# Replacing residues in a minibinder against a Rotaria cupin domain

The target is a cupin type-1 domain-containing protein from Rotaria, and the sequence here may cover just one domain of it.

Target: MSSTTSKPINIVFSRNEPRLRKRTTCGDLYTLTSNEFPILKNLSIQRLALQVGGVREPHWHGNANKIIYCLSGSALITIVGNQGEYNTFGITVGQAFFVPSGYAHHVENVRKDAISEFIIGLSHELPEEFNFSMTFGPMSDKVLGNTFRLH

Starting binder, 91 residues: SKYDISTPKSYKKSKREVTNRLEVYMIALLIEIIVGPKKVAKEAEKLLKEGQKLYEKLKAGKFNKKTVKEFEKIEKKAKKFFKRNSKFFNL

Co-folded model of the target and the binder:
Amino acid sequence: MSSTTSKPINIVFSRNEPRLRKRTTCGDLYTLTSNEFPILKNLSIQRLALQVGGVREPHWHGNANKIIYCLSGSALITIVGNQGEYNTFGITVGQAFFVPSGYAHHVENVRKDAISEFIIGLSHELPEEFNFSMTFGPMSDKVLGNTFRLH
Amino acid sequence: SKYDISTPKSYKKSKREVTNRLEVYMIALLIEIIVGPKKVAKEAEKLLKEGQKLYEKLKAGKFNKKTVKEFEKIEKKAKKFFKRNSKFFNL
Repeated sequence: MSSTTSKPINIVFSRNEPRLRKRTTCGDLYTLTSNEFPILKNLSIQRLALQVGGVREPHWHGNANKIIYCLSGSALITIVGNQGEYNTFGITVGQAFFVPSGYAHHVENVRKDAISEFIIGLSHELPEEFNFSMTFGPMSDKVLGNTFRLH
Repeated sequence: SKYDISTPKSYKKSKREVTNRLEVYMIALLIEIIVGPKKVAKEAEKLLKEGQKLYEKLKAGKFNKKTVKEFEKIEKKAKKFFKRNSKFFNL
């Protein structure tokens, strides 16, 4: 099999494939796994489209490393590092950013006139996702207030 | 070899580092398959398949001198590939 000629991988995100799409308030997220393309074994690909003013909320992955590549538009990416350190970086077309497993991050579309689009590689077929809305939703007002000093 | 596995402490550290680096190479190669020119994408696909075969061995618990040497060969190829072909990865 090592000498077998194979077709080039052609990953096409289809807007008519509902099982691949997760619509969010900030835009669309499409996910491809090895179910669609066997070369994605132990991997997954996402396409993220952020509307004007759109933000991919703070989130992290427990079981996957991530690379975010800017296809079009531009964004600010904030990543929270070890011991509460954080950095914010701008990325534009052709640039990529690495997010280690366990690092919370969020992505802001900074274009005022266009959507911004990204290809995302993840090192797991079924990336776990933890986000702030699911983490903080069950918390009481007292816990939230004390945690974020919102008194 | 730059990955020492002779003690329990060095084994654990090297396994974590090799696994993480291999994962990063694999997702970087995957992005090159999607966004790179056709010739670069075909080269990236070949190397990604090599990386995935090794990754399956690591998932199966096969972390030893033999698989470390396999990783070092893949890492050398990957670094050469990205140096030649990529302006956005310096791995």

The site combines a largely hydrophobic patch of target strands, including I45, I67, Y69, F98 and I119, with loops bearing I39, K41, N42, N65 and S123. The binder lays helix 1 across the strands and helix 2 beside the I39 loop. All structures and binding changes here are computed, not measured.

Each design modifies the current lead, initially the starting binder. Replacements always refer to binder residues.

Design 1. I34A+E56D shortens two side chains. I34, in helix 1, packs against target I11, I45 and I119, while E56, in helix 2, hydrogen-bonds to target N42. How does this design fare against the current lead? Prediction: far worse, with no reliable bound pose. Alanine probably leaves a hydrophobic space unfilled, and aspartate may fall short of N42. Either could account for the loss.

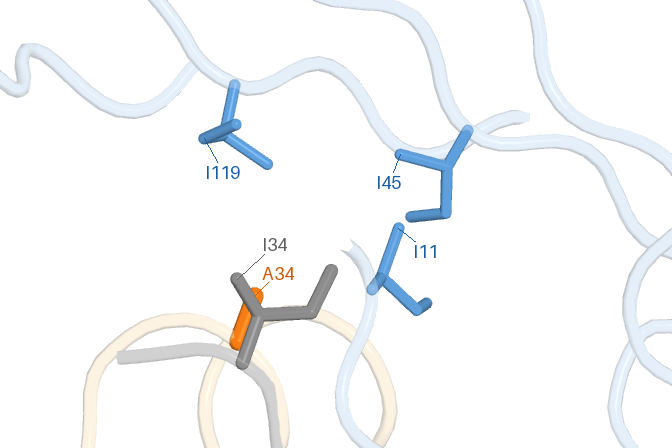
I34A near target I11, I45 and I119, overlaid on the earlier pose, with the old side chain gray, the new one orange and target residues blue. In every panel, a dashed line is a polar contact in that particular model; only those that persist from model to model count as bonds in the text.

Design 2. In I27V+E45L, the outgoing I27 of helix 1 nestles among target N65, K66, I67, G121, L122 and S123, and E45 of helix 2 leans on target I39. Does it outperform the current lead? Prediction: no, it falls far behind, and the complex has no dependable arrangement. Leucine seems a reasonable neighbor for I39, so suspicion falls on valine, which removes a carbon from a closely surrounded position.

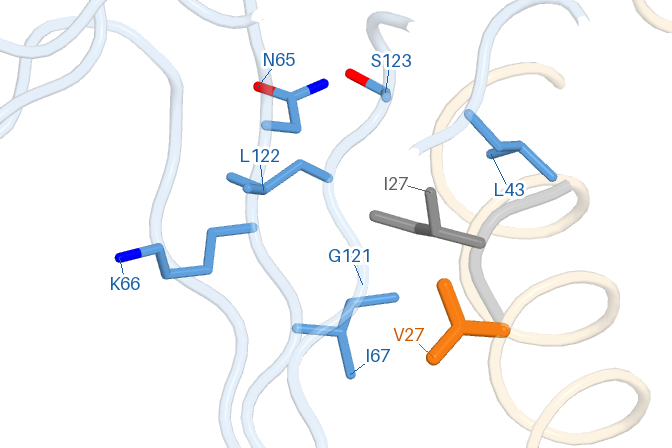
I27V among target residues including N65, I67, G121 and S123.

Design 3. V24N+K49R replaces a helix 1 valine resting on target F98 and a helix 2 lysine lying against target I39. Does this undermine what the current lead does well? Prediction: yes, severely, leaving the binder's placement uncertain. Arginine preserves the charge and long stem of lysine. Asparagine is the likelier problem, since it offers a polar amide to an aromatic surface and is a poor helix former.

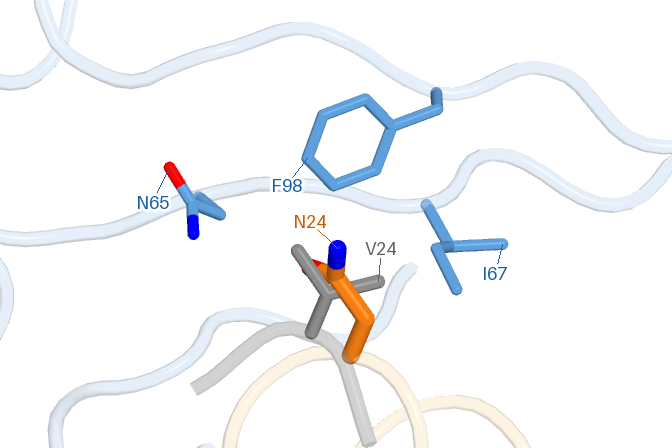
V24N beside target N65, I67 and F98.

Design 4. K49E+F89L reverses the charge next to target I39 and changes a binder loop phenylalanine that touches target I67 and A96. Would it bind any differently? Prediction: yes, much more weakly. E49 only grazes target T4 and I39, and L89 keeps I67 but loses A96. Binder F88 picks up A96, and binder E56 meets target K41. Thinner packing may contribute, but these modest shifts do not fully explain so large a drop.

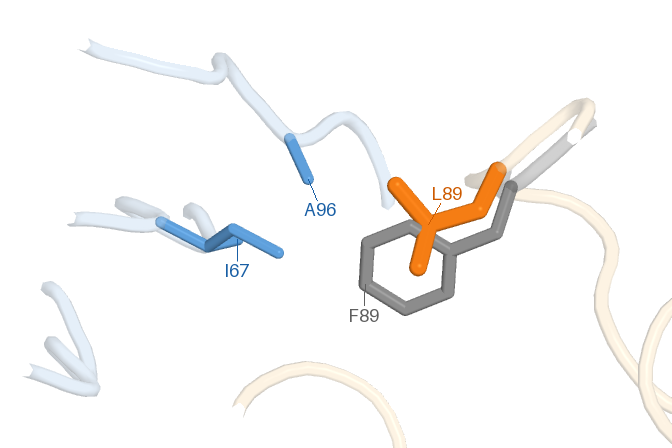
F89L next to target I67 and A96.

Design 5. I31V+K42L alters I31, which sits in helix 1 against target I67 and Y69, and K42, a helix 2 residue with no lasting target contact. Is it going to bind worse? Prediction: yes, much worse, and no convincing pose emerges. Valine may be too short to cover the strands, although a new leucine on helix 2 could also disturb the binder itself.

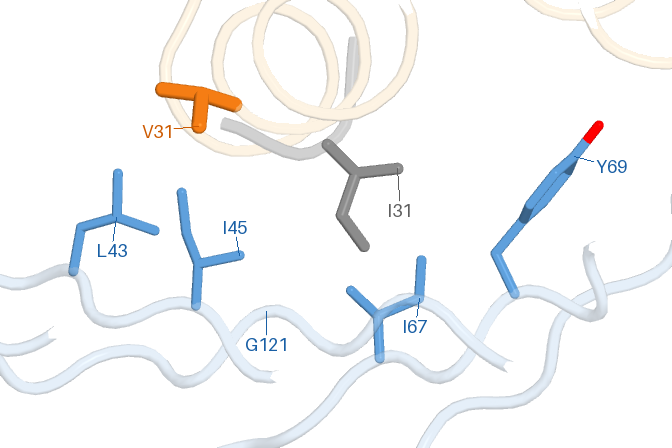
I31V with target residues including I45, I67 and Y69.

Design 6. P8E+E23Q changes two helix 1 residues. Binder P8 makes no steady contact, while E23 hydrogen-bonds to target N65 and S123 and packs against the latter. True or false: this design binds less tightly than the current lead. Prediction: false, it binds more tightly and becomes the lead, so both replacements carry forward. Q23 keeps the same partners and E8 stays out of the interface, while binder Q52 gains packing with target K41 and a hydrogen bond to N42. A neutral amide may be cheaper to bury than a carboxylate, or removing proline may steady the helix. The contacts cannot settle which.

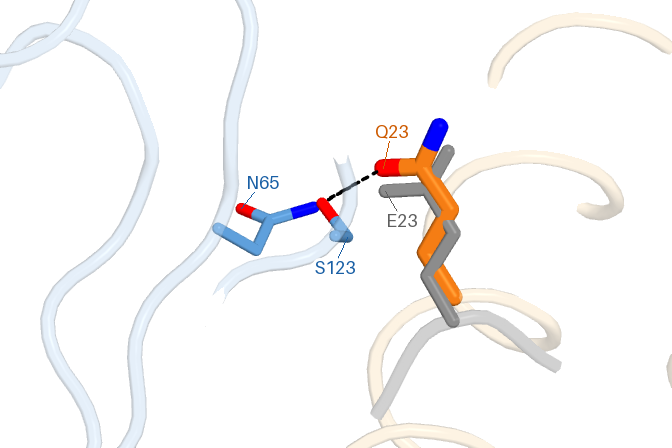
E23Q beside target N65 and S123.

Design 7. V24M+Q52Y enlarges two side chains. V24 now touches target N65 and F98. Q52, in helix 2, hydrogen-bonds to the backbone of target I39 and K41, and also to N42. How does it compare with the current lead? Prediction: much worse, without a trustworthy pose. Tyrosine is unlikely to reproduce the amide's network along that loop, and methionine may crowd a space that suits valine.

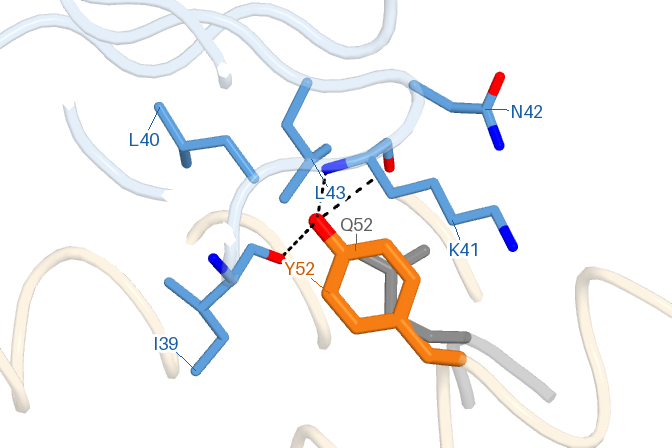
Q52Y along the target loop from I39 to L43.

Design 8. Q23N+I27V trims a carbon from each of two helix 1 neighbors: Q23, bonded to target N65 and S123, and I27, packed between target I67 and the G121 to S123 stretch. Does it beat the current lead? Prediction: no, it underperforms badly and finds no settled position. Both replacements keep their chemical character, which suggests that reach matters at one or both positions.

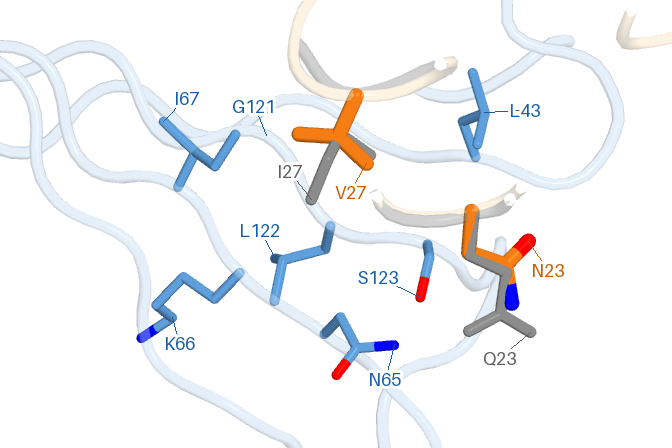
Q23N+I27V near target N65, I67, G121 and S123, overlaid on the earlier pose.

Design 9. I27V+L48F pairs the same trimming of I27 with a change at L48, which packs from helix 2 onto target I39 and L43. Does it undercut the current lead? Prediction: yes, heavily, with no credible docking. Phenylalanine may be too bulky here. Still, I27V has now fared poorly with three different partners, making it the common suspect even though it has not been tested alone.

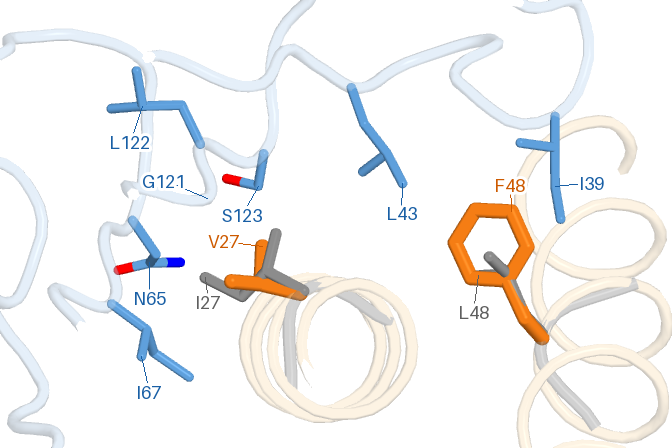
I27V+L48F with target residues including I39, L43 and I67, overlaid on the earlier pose.

Design 10. L30D+I33L acts on helix 1, where L30 contacts target L40, L43 and I45, and I33 only brushes target I39. Would binding differ from the current lead's? Prediction: yes, it is far weaker, and the pose is unresolved. Exchanging isoleucine for leucine at the margin looks mild. Aspartate more plausibly causes the loss, by placing a charge among hydrophobic side chains that cannot compensate for its lost water.

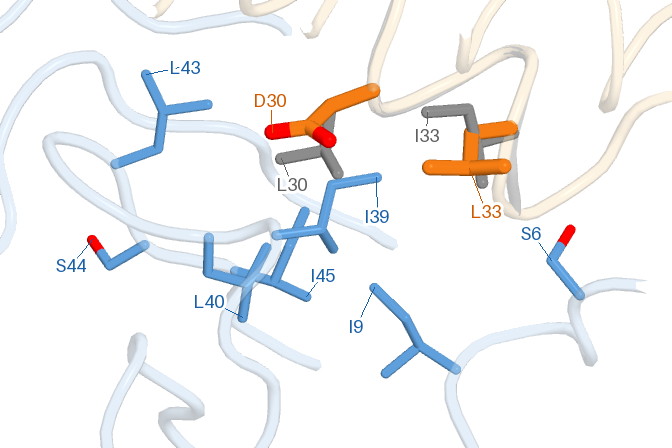
L30D+I33L near target I39, L40, L43 and I45, overlaid on the earlier pose.

Design 11. A28S+L30A changes A28, a helix 1 residue just skimming target I67, and again replaces L30 beside target L40, L43 and I45. Will it bind worse? Prediction: no, about equally, and the lead is unchanged. S28 still skims I67, and A30 scarcely reaches the leucine's partners. Binder I27 loses target N65, but binder N20 hydrogen-bonds to it, binder I31 reaches target I119, and the backbone of binder I34 bonds to target N10. These adjustments may offset the lost packing. Position 30 apparently tolerates a small side chain much better than a charged one.

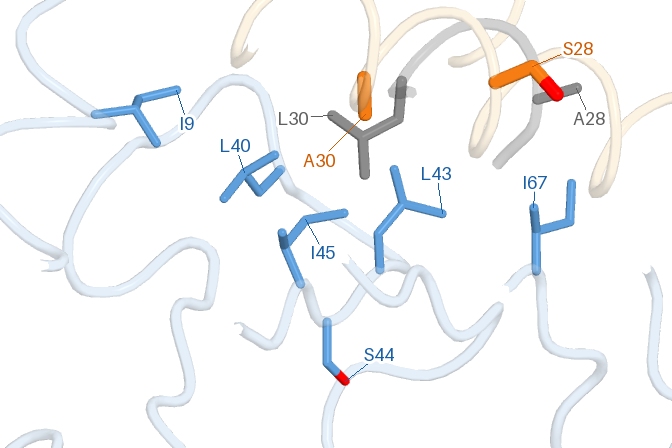
A28S+L30A near target L40, L43, I45 and I67.

Design 12. I27T+K59R replaces I27, in its niche by target I67 and G121, and K59, which hydrogen-bonds from helix 2 to target N42. True or false: it binds less tightly than the current lead. Prediction: true, by a wide margin, with no well-defined complex. Arginine can still donate hydrogen bonds. Threonine has valine's short shape and adds a hydroxyl, so the result fits the inference that position 27 needs isoleucine's bulk.

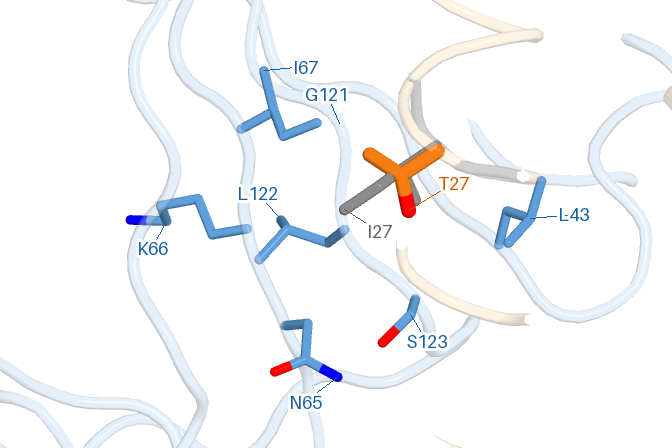
I27T among target N65, I67, G121 and S123, overlaid on the earlier pose.

Design 13. E56H+F88W replaces E56, which now forms a salt bridge with target K41 besides its bond to N42, and F88, a loop residue against target Y69. How does it fare beside the current lead? Prediction: about equally, so neither replacement is kept. H56 makes no persistent contact, while W88 covers target Y69 and A96. Binder I27, Q52 and F89 lose packing with target N65, K41 and A96, respectively. Either the larger ring compensates, or the contacts of E56 are worth little.

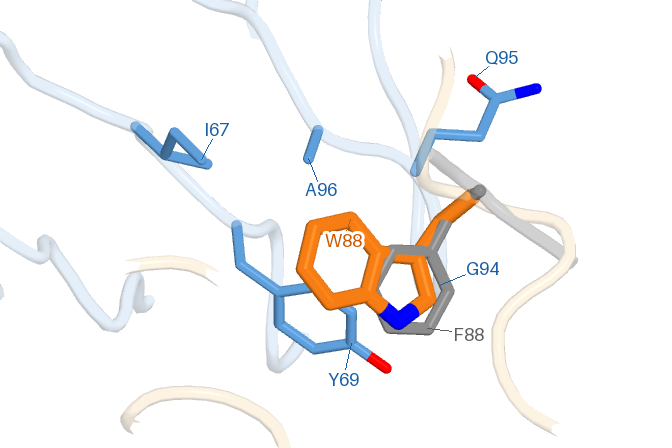
F88W beside target I67, Y69 and A96.

Design 14. I34Y+E45L changes I34, currently against target I9 and I45, and E45, beside target I39. Does it outperform the current lead? Prediction: yes, and it takes over with both replacements. Y34 packs against target I11, F13, I45, L71 and I119, and its backbone hydrogen-bonds to target K7. L45 contacts target P8, I9 and I39. Binder G36 adds a backbone bond to K7, while binder K38 and A41 meet target S6 and P8. The ring probably fills the hydrophobic patch more completely while leucine helps hold the target's N-terminal segment, though their contributions cannot be separated. The presence of E45L here also strengthens the case against I27V in design 2.

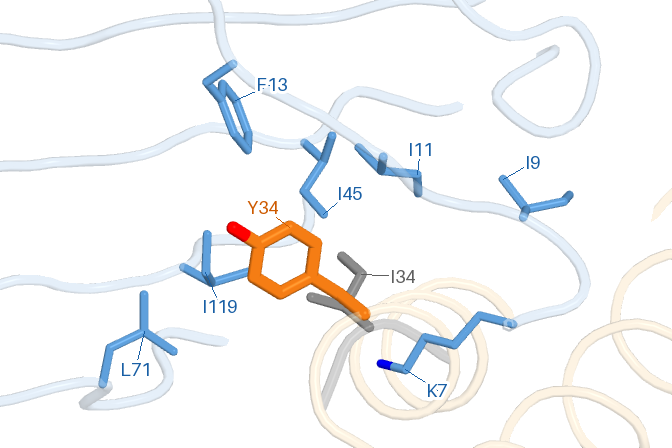
I34Y with target K7, I9, I11, F13, I45, L71 and I119.

Design 15. Q23Y+Y34I replaces the glutamine bonded to target N65 and S123, and returns the tyrosine spanning target I11, F13 and L71 to isoleucine. Does it undermine the current lead? Prediction: yes, greatly, and no reliable pose remains. Removing Y34 presumably gives up its broad packing. However, earlier leads dock with isoleucine there, so a bulky ring in the polar niche at position 23 probably shares the blame.

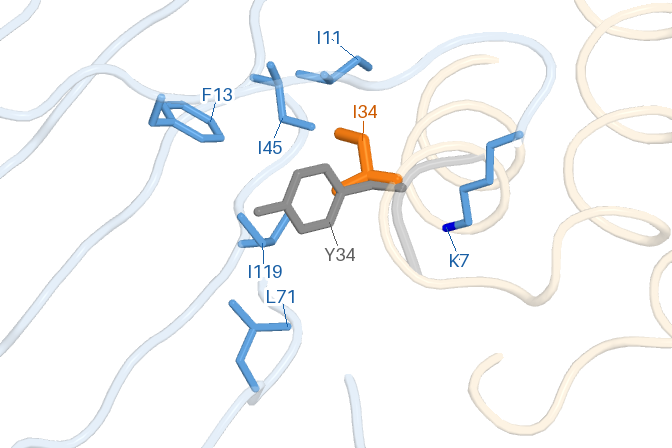
Y34I near target K7, I11, F13 and L71, overlaid on the earlier pose.

The best overall is design 14, carrying P8E+E23Q+I34Y+E45L. Its modelled interface is confident, and it is predicted to bind far better than the starting binder.

Final binder: SKYDISTEKSYKKSKREVTNRLQVYMIALLIEIYVGPKKVAKEALKLLKEGQKLYEKLKAGKFNKKTVKEFEKIEKKAKKFFKRNSKFFNL

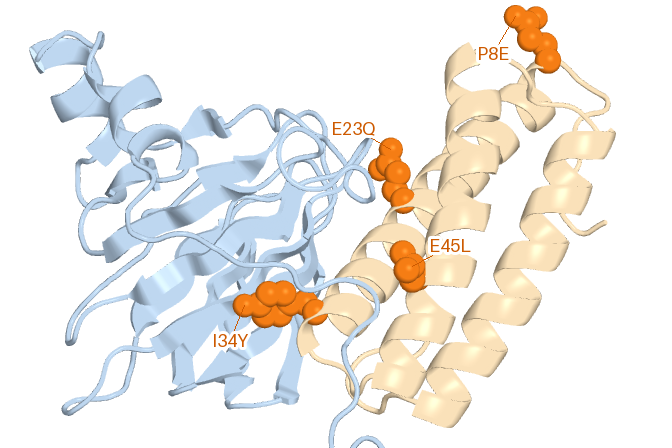
The final complex, with the target pale blue, the binder pale orange and side chains that differ from the start as orange spheres.

What does this target want from a binder? Since every design changes two residues, the lessons for individual positions are inferences. On helix 1, the predictions favor a closely fitted hydrophobic face: valine at 24 against target F98, isoleucine at 27 and 31 around target I67, and tyrosine at 34 reaching target F13 and L71. Glutamine at 23 supplies polar partners for target N65 and S123. On helix 2, they favor leucine at 45 and 48 around target I39, with Q52 bonding to the adjoining loop. K49, K59 and the loop residue F89 are sensible to retain, while positions 30, 56 and 88 appear to allow some variation.

The predictions argue against shortening 27, 31 or 34, putting a polar group at 24 or a charge at 30, and introducing aromatic rings at 23, 48 or 52.